# Minibinder designs against a Prolixibacteraceae outer membrane protein

The target was an outer membrane protein beta-barrel domain-containing protein from Prolixibacteraceae.

Target sequence: MKKLILLIISAFFALQLQAQPNNYPNEIYLGVKGGSTFSHVRFHPTVKQVMLEGYSGGIVFRDISEPHVGLQVELNYSQRGWKEHTDAGVDYERQLDYFVLPIMTHVNIGNKGFRFFINLGPSVSYLYTDKEIFTPAADATYTPNDYYGKPVDTGFDFQFVGAAGFEWRFKNGNGLMLDSRLYYSLPSLFDPKKSTYDSSQLQTIEVTMAYLFRLNKKKKD

Starting binder: KEEIFKIIFILLEIIVKNYLSPEQYKKYIKEIKKIKKEKNDDKKIEKIVKIMEKITLDILKNPPPYAKGAIFILFIIYFLLKILKDSN

This is the structural model for those sequences.
């Protein structure tokens, strides 16, 4: 299974670098997006937690280069992390702000005014800020988890991204997009060799809205 | 479970019929028919993974005109296989 997904991702990137032997009239877009994030970390063994709510924003590039099929690349700032609430009354919050580069295959259906789409592909993220908020109850006793007060073990994260949404297209060729997306992180935040946890993988849901400017519209007579 | 395998084979057949050369289609459609007859689900999944690796390598070596659509379908099949494997 790992060999297969790596081969599919490799073929995906190789196709973006090659001149394609087709004459499809591309639709090229540049846009801005913003949205809400909901994230947690899948620890093994399990850590009792609630989702961290945050914000994301960034820029969108889309190139539809085949019938109904294209590339969507984004550069985003995204607030991720998790919250813990223990039975001992300890509140722990970890906010991890990333620069996120999703690189996705875009597939759509619809008409000139309205499209439904699905995006799938890899994402690379760079950790920019790690904010830790620790609020024990005054009379609580606790044993800190081994990662309290320590940085995450890597500044990079790799995810698989799945998104679905819809888009209203205006007469001038621009569009308004609304989507929901899931980032499924592959590596752990904390090295299993240095931690009591076998895995600690970030999972992020985002609900986003974007305005897309069509860059290559031909004027009609 | 059985419905997921049906979807996977439909998607594989779409790839080999519509995105690959007639020569590759003849080769792979025979292999797909053999995999459908496999009774052991784990062996069936393994054979599907192997044919997908072969198809993906062929696309890498000799990209067809609308290859991005084929890659998208390969992503879908991968996720369906992951659902099958995680359900065991």
């Amino acid at each position: 299974m790992k060999k297969l997904i790596l081969l599919i991702i490799s073929a995906f990137f190789a196709l973006q670098l090659q001149a394609q032997p087709n004459n499809y009239p591309n639709e090229i877009y540049l846009g801005v997006k913003g949205g809400s994030t909901f994230s947690h970390v899948r620890f093994h063994p399990t850590v009792k937690q609630v989702m961290l709510e945050g914000y994301s924003g960034g820029i969108v590039f889309r190139d539809i280069s085949e019938p109904h099929v294209g590339l969507q690349v984004e550069l985003n700032y995204s607030q991720r992390g998790w919250k813990e609430h223990t039975d001992a009354g300890v509140d722990y919050e970890r906010q991890l702000d990333y620069f996120v580069l999703p690189i996705m295959t875009h597939v759509n259906i619809g008409n000139k005014g309205f499209r439904f789409f699905i995006n799938l592909g890899p994402s690379v993220s760079y950790l920019y800020t790690d904010k830790e908020i620790f609020t024990p109850a005054a009379d609580a006793t606790y044993t800190p988890n081994d990662y309290y007060g320590k940085p995450v073990d890597t500044g990079f994260d790799f995810q698989f991204v799945g998104a679905a949404g819809f888009e209203w297209r205006f007469k001038n060729g621009n569009g308004l997009m609304l989507d929901s997306r899931l980032y499924y992180s592959l590596p752990s935040l904390f090295d299993p060799k240095k931690s009591t946890y076998d895995s600690s993988q970030l999972q992020t849901i985002e609900v986003t809205m974007a305005y897309l400017f069509r860059l290559n519209k031909k004027k009609k007579d | 479970k059985e419905e997921i395998f049906k979807i996977i084979f439909i998607l594989l057949e779409i790839i080999v019929k519509n995105y690959l050369s007639p020569e590759q289609y003849k080769k792979y459609i025979k292999e797909i028919k053999k995999i459908k007859k496999e009774k052991n689900d784990d062996k069936k999944i393994e054979k599907i993974v192997k044919i997908m690796e072969k198809i993906t390598l062929d696309i890498l070596k000799n990209p067809p005109p609308y290859a991005k659509g084929a890659i998208f379908i390969l992503f879908i099949i991968y996720f369906l296989l992951k659902i099958l494997k995680d359900s065991n």

All structures and binding outcomes here were computed, and none was measured in an experiment.

## Y66W/L81V

Putting Y66W/L81V into the binder lowered its predicted affinity. The binder's loop residue Y66 had rested against target N22, E66 and P67, and its L81, in helix 4, against target M1. The mutant could not be placed reliably, so neither mutation could be singled out. The starting design stayed.

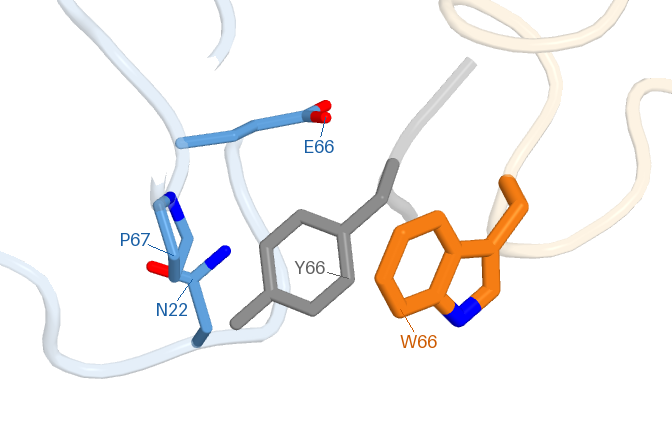
Y66W beside target N22, E66 and P67, with the old side chain gray, the new one orange and target residues blue. The close-ups each come from a single predicted structure, whose polar contacts are dashed; the text goes by what most predictions agree on, which may be fewer bonds.

## T56I/L74Y

Introducing T56I/L74Y gave tighter predicted binding. In binder helix 3, I56 kept threonine's contacts with target L7 and I8 and also reached A11, while Y74, in helix 4, touched I8 as leucine had. Nearby contacts came and went. Isoleucine plausibly suited this greasy target helix better than a polar threonine, though the mutations were not separated. This became the best design so far.

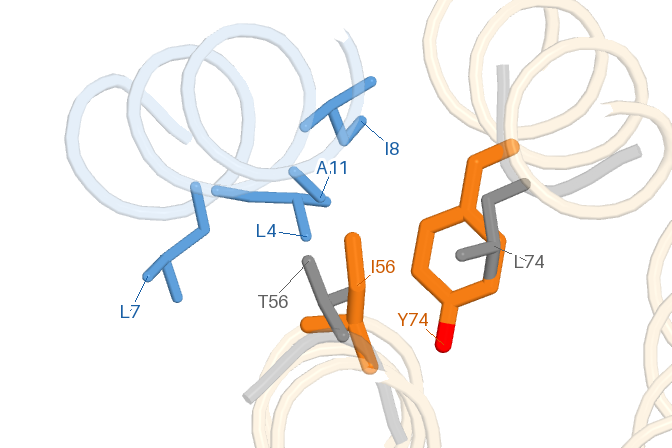
T56I/L74Y with target L4, L7, I8 and A11.

## F72L/F79L/L81I/K85R

F72L/F79L/L81I/K85R was computed to be strongly affinity-reducing. Along binder helix 4, F72 had lain against target strand residues T105, V107, I118 and L120, F79 against F160, and L81 and, marginally, K85 against M1. No dependable complex emerged. Shrinking both phenylalanines may have left the hydrophobic strands poorly covered, and the design was dropped.

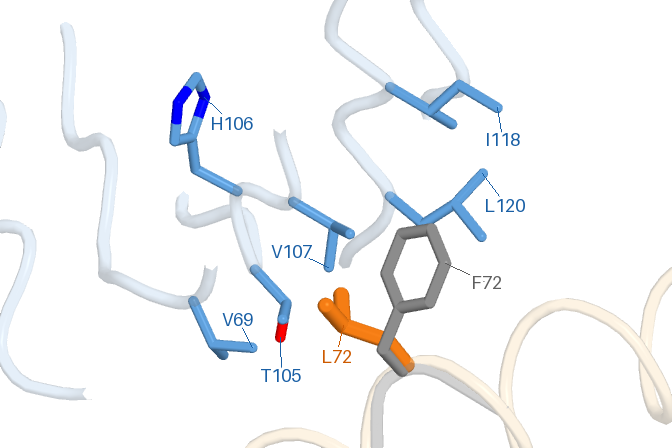
F72L, laid onto the earlier design's pose, with target T105, V107, I118 and L120.

## A67M/D86M

My read on A67M/D86M was a large loss in predicted affinity. Binder A67, at the start of helix 4, had sat against target L15, while binder D86 only grazed target Y184. The mutant's position was uncertain. Methionine may have been too long for the alanine's space, but D86M could also have contributed. Neither was kept.

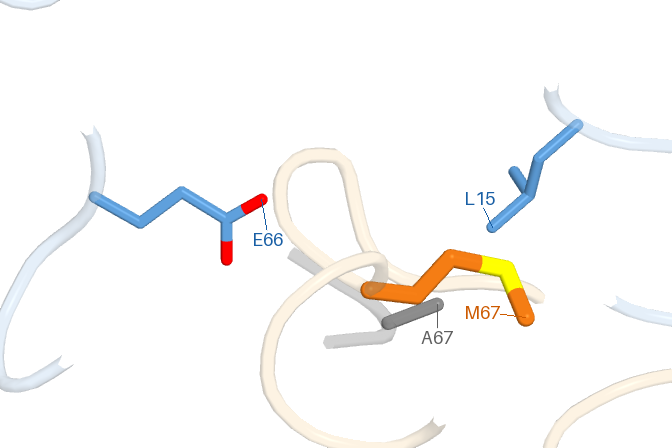
A67M with target L15 and E66.

## A67G/I76F

A67G/I76F was highly unfavorable in the model and was discarded. Glycine removed the binder methyl group that had met target L15, and phenylalanine added bulk where binder I76 had brushed target L120. Again there was no trustworthy pose. Alanine may offer both a close fit and helix stability at 67, although each replacement came with another mutation.

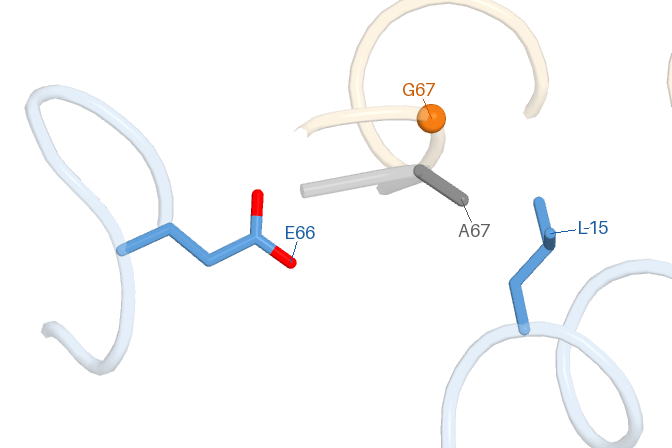
A67G with target L15 and E66.

## L60F/F75Q

With L60F/F75Q in the binder, predicted affinity fell sharply. Binder F75 had bridged the target's helix (I5, I8) and strands (L120, G121, P122, F160). Q75 hydrogen-bonded to target T105 and the L120 backbone, but of the old partners kept only L120. In binder helix 3, F60 held target A11 and traded L15 for A14. The new hydrogen bonds apparently could not replace the lost nonpolar packing, and the pair was rejected.

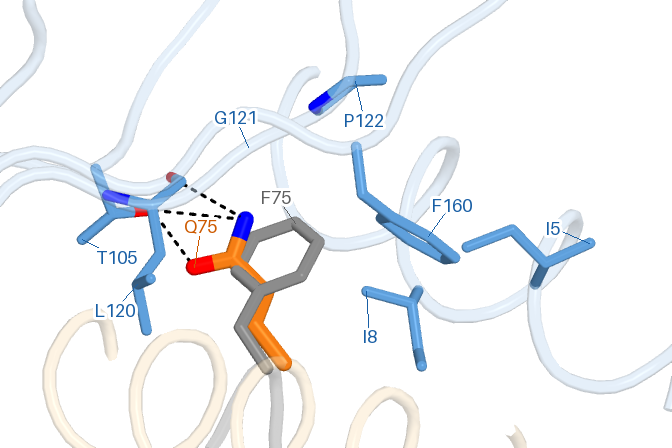
F75Q with target I5, I8, T105, L120, P122 and F160.

## Y66L/A67M/Y74M/Y78I

Introducing Y66L/A67M/Y74M/Y78I led to much looser predicted binding, so it was set aside. Binder Y66 had hydrogen-bonded to target N22, A67 had met L15, Y74 had touched I8, and Y78 had covered M1, L4, I5 and I8. The mutant found no convincing placement. Losing the aromatic rings could explain that, as could the recurring A67M.

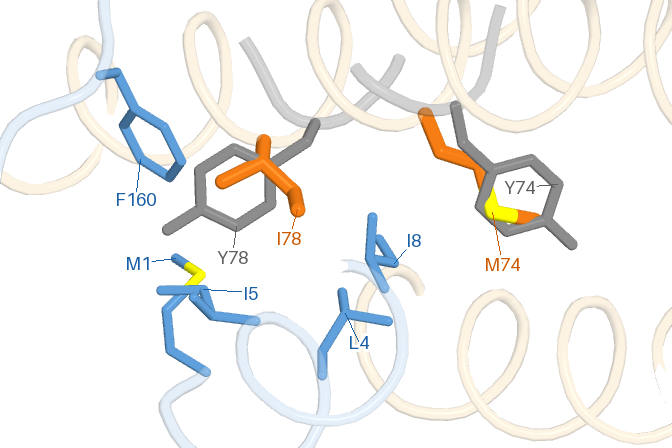
Y78I and Y74M with target M1, L4, I5, I8 and F160.

## K1D/E23K

K1D/E23K came out as affinity-enhancing in the prediction. Neither binder position, at the N-terminus and in helix 2, touched the target consistently before or after. A hydrogen bond appeared elsewhere, between binder D86 and target Y184, but the contacts did not explain how these charge reversals helped. This became the best design so far.

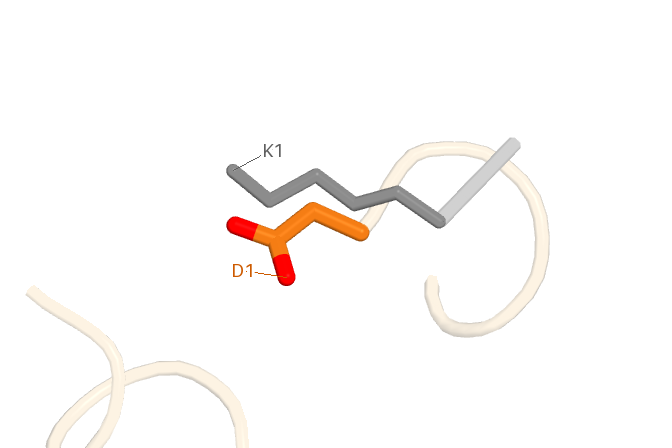
K1D, with no target residue close enough to be drawn.

## V49K/P65R/F72Y/K85M

For V49K/P65R/F72Y/K85M, the model pointed to a large loss in affinity. Binder V49 had touched target L4, P65 had skimmed P21, N22 and E66, and K85 had met M1. No reliable arrangement remained. A charge at 49 and a hydroxyl at 72, facing the target's largely nonpolar strands, were both plausible liabilities. None of the mutations was retained.

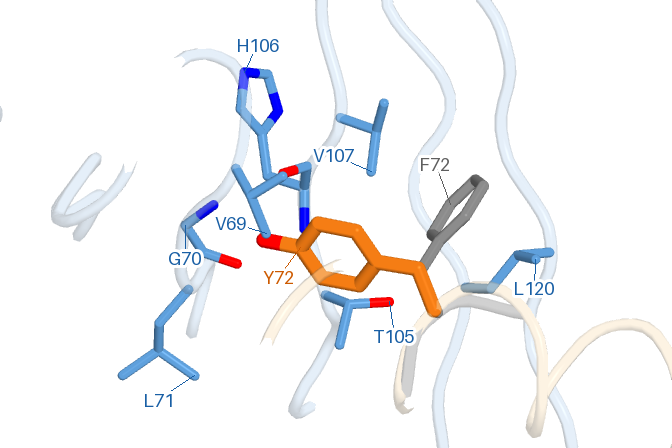
F72Y, laid onto the earlier design's pose, with target V69, T105, V107 and L120.

## K33E/G69L/K85E/S87A

K33E/G69L/K85E/S87A was predicted to be very unfavorable and went no further. Binder K33 and S87 had made no lasting target contact, K85 had touched target M1, and G69 had lain just within reach of target E66 and V69. Leucine may have crowded that spot, but without a credible pose this remained a guess.

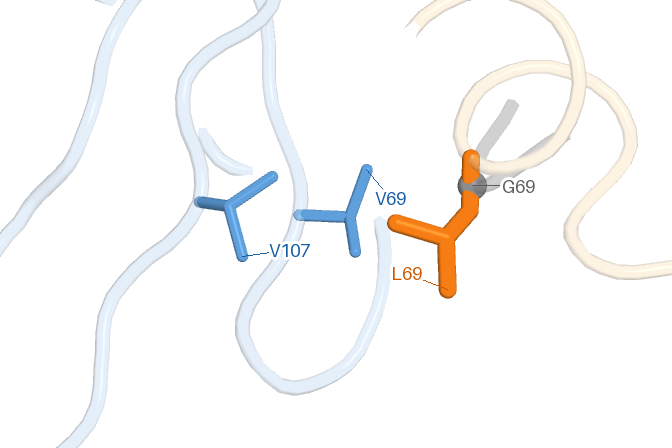
G69L with target V69 and V107.

## M52Y/K85W

Adding M52Y/K85W made predicted affinity drop steeply. Binder M52 and K85 had contacted target L4 and M1, respectively, at the tip of the target's N-terminal helix. The mutant did not dock convincingly, perhaps because rigid rings fitted there less easily than flexible chains. The best design so far was unchanged.

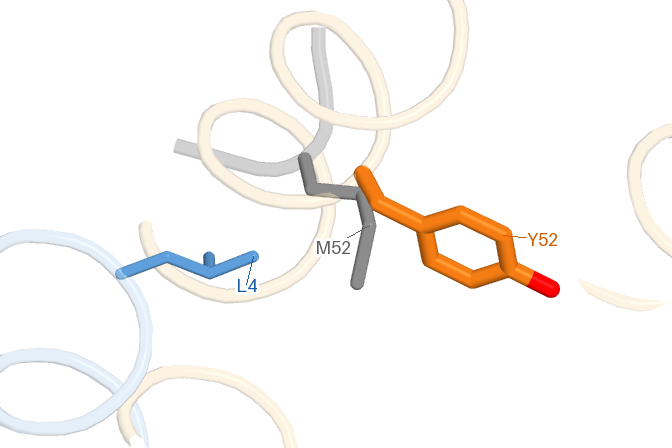
M52Y, laid onto the earlier design's pose, with target L4.

## L60F/L81F/K82E/K85M

With L60F/L81F/K82E/K85M, modelled binding was far looser. Binder L60 had fitted against target A11 and L15, L81 and K85 against M1, and K82 against Y184. The new complex was too uncertain to interpret. L60F had also appeared in an earlier large loss, which cast suspicion on it without isolating it. This set was dropped too.

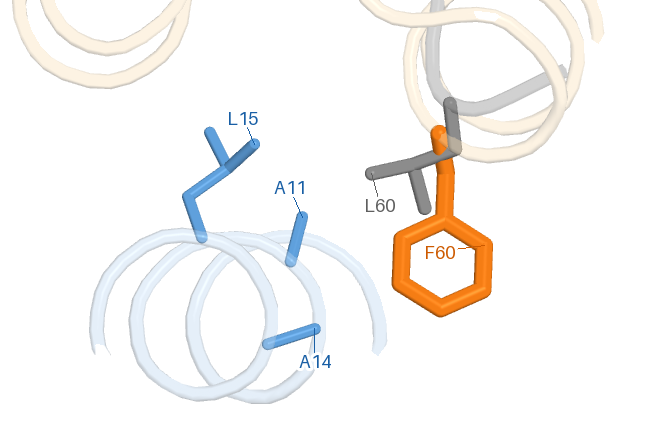
L60F with target A11, A14 and L15.

## M52F/F75S

M52F/F75S was predicted to be severely affinity-reducing and was not kept. Binder F52 retained target L4 and added I8, but S75 gave up phenylalanine's broad contact with the target's helix and strands, only grazing L120. Binder K68 also lost its hydrogen bond to target Q16. Together with the glutamine variant, this suggested that position 75 needed a large hydrophobic side chain.

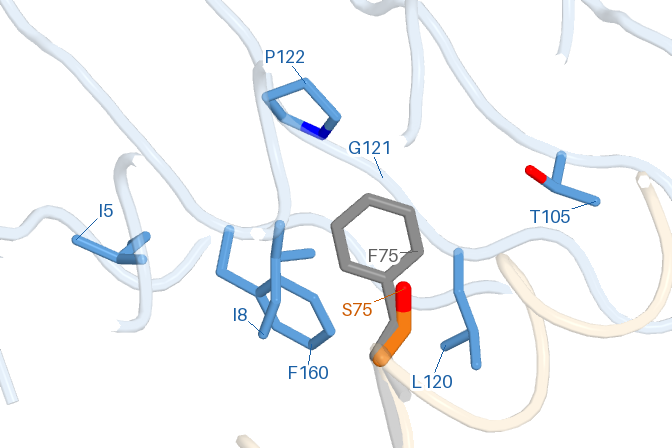
F75S with target I5, I8, T105, L120, P122 and F160.

## I73L/K82Q

My read on I73L/K82Q was no real difference in predicted affinity. Binder position 73 had no persistent target contact as either residue, while Q82 touched target M1 instead of lysine's partner, Y184. That looked like an even exchange, and the best design so far stayed.

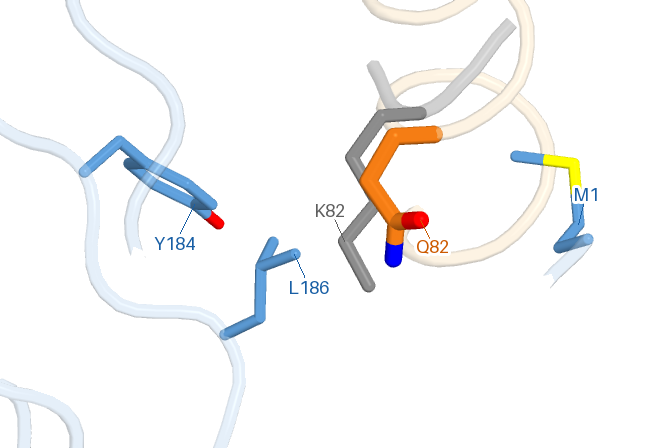
K82Q with target M1, Y184 and L186.

## L60Y/Y78H/L81F/K85L

L60Y/Y78H/L81F/K85L was computed to be strongly unfavorable. Binder L60 had met target A11 and L15, Y78 had spanned M1, L4, I5, I8 and F160, and L81 and K85 had flanked M1. No pose could be trusted. Another ring at 60 or a smaller, more polar ring at 78 may have spoiled the fit, and the design was abandoned.

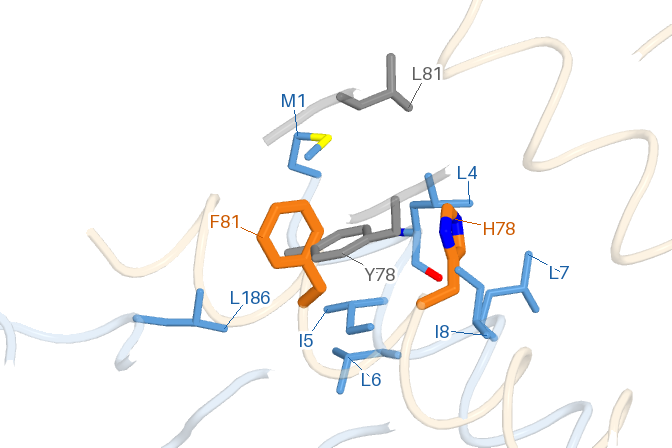
Y78H and L81F, laid onto the earlier design's pose, with target M1, L4, I5, I8 and L186.

## I73L/I76A/Y78W/K82Q

Putting in I73L/I76A/Y78W/K82Q raised predicted affinity. Binder W78 kept target I5 and F160, left M1, L4 and I8, and reached P122, F158 and L186 on the barrel. Binder Q82 exchanged target Y184 for M1 and L186, A76 retained only a light touch on L120, and L73 stayed clear. Since I73L/K82Q alone had changed little, the gain likely involved Y78W, I76A or both, with the broad indole the more evident candidate. All were kept.

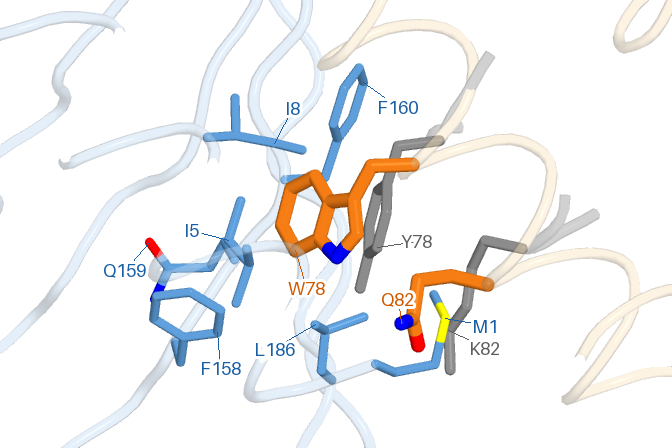
Y78W and K82Q with target M1, I5, F158, F160 and L186.

## What the predictions favored for this target

The best design overall carried K1D/E23K/T56I/I73L/L74Y/I76A/Y78W/K82Q. Its predicted binding was far better than the starting design's, and its interface was modelled with confidence.

Final binder: DEEIFKIIFILLEIIVKNYLSPKQYKKYIKEIKKIKKEKNDDKKIEKIVKIMEKIILDILKNPPPYAKGAIFLYFAIWFLLQILKDSN

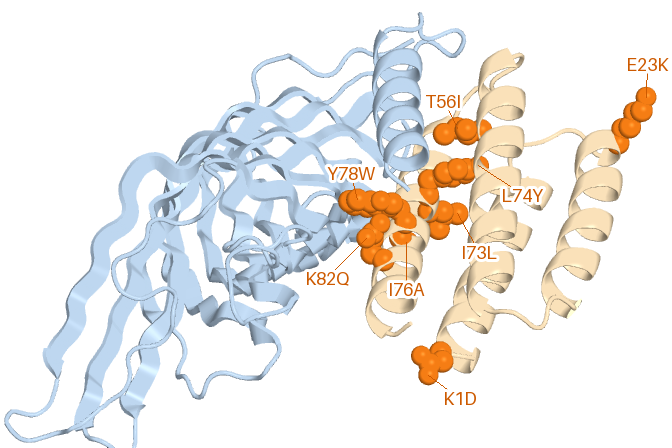
The final complex, with the target pale blue, the binder pale orange and side chains that differ from the start as orange spheres.

The predictions favored a mainly hydrophobic face gripping both the target's N-terminal helix and its barrel strands. Binder helix 4 supplied the aromatics: F72 against target V107, I118 and L120, F75 and W78 bridging helix and strands, and F79 against F160 and Y184. Against the target helix, the favored binder residues were mostly aliphatic, namely V49, M52, I56, L60, I71 and a small A67, joined by Y74.

Polar contacts bordered this core. Binder K68 hydrogen-bonded to target Q16 and S65, while binder E53 and D86 formed salt bridges with target K3 and R42, respectively.

The predictions disfavored designs with polar residues at binder position 75, aromatics at 52 or 60, smaller side chains at 78, or replacements for Y66, A67, G69, F72, L81 or K85. Those mutations always came in combinations, so each is a caution rather than an isolated effect.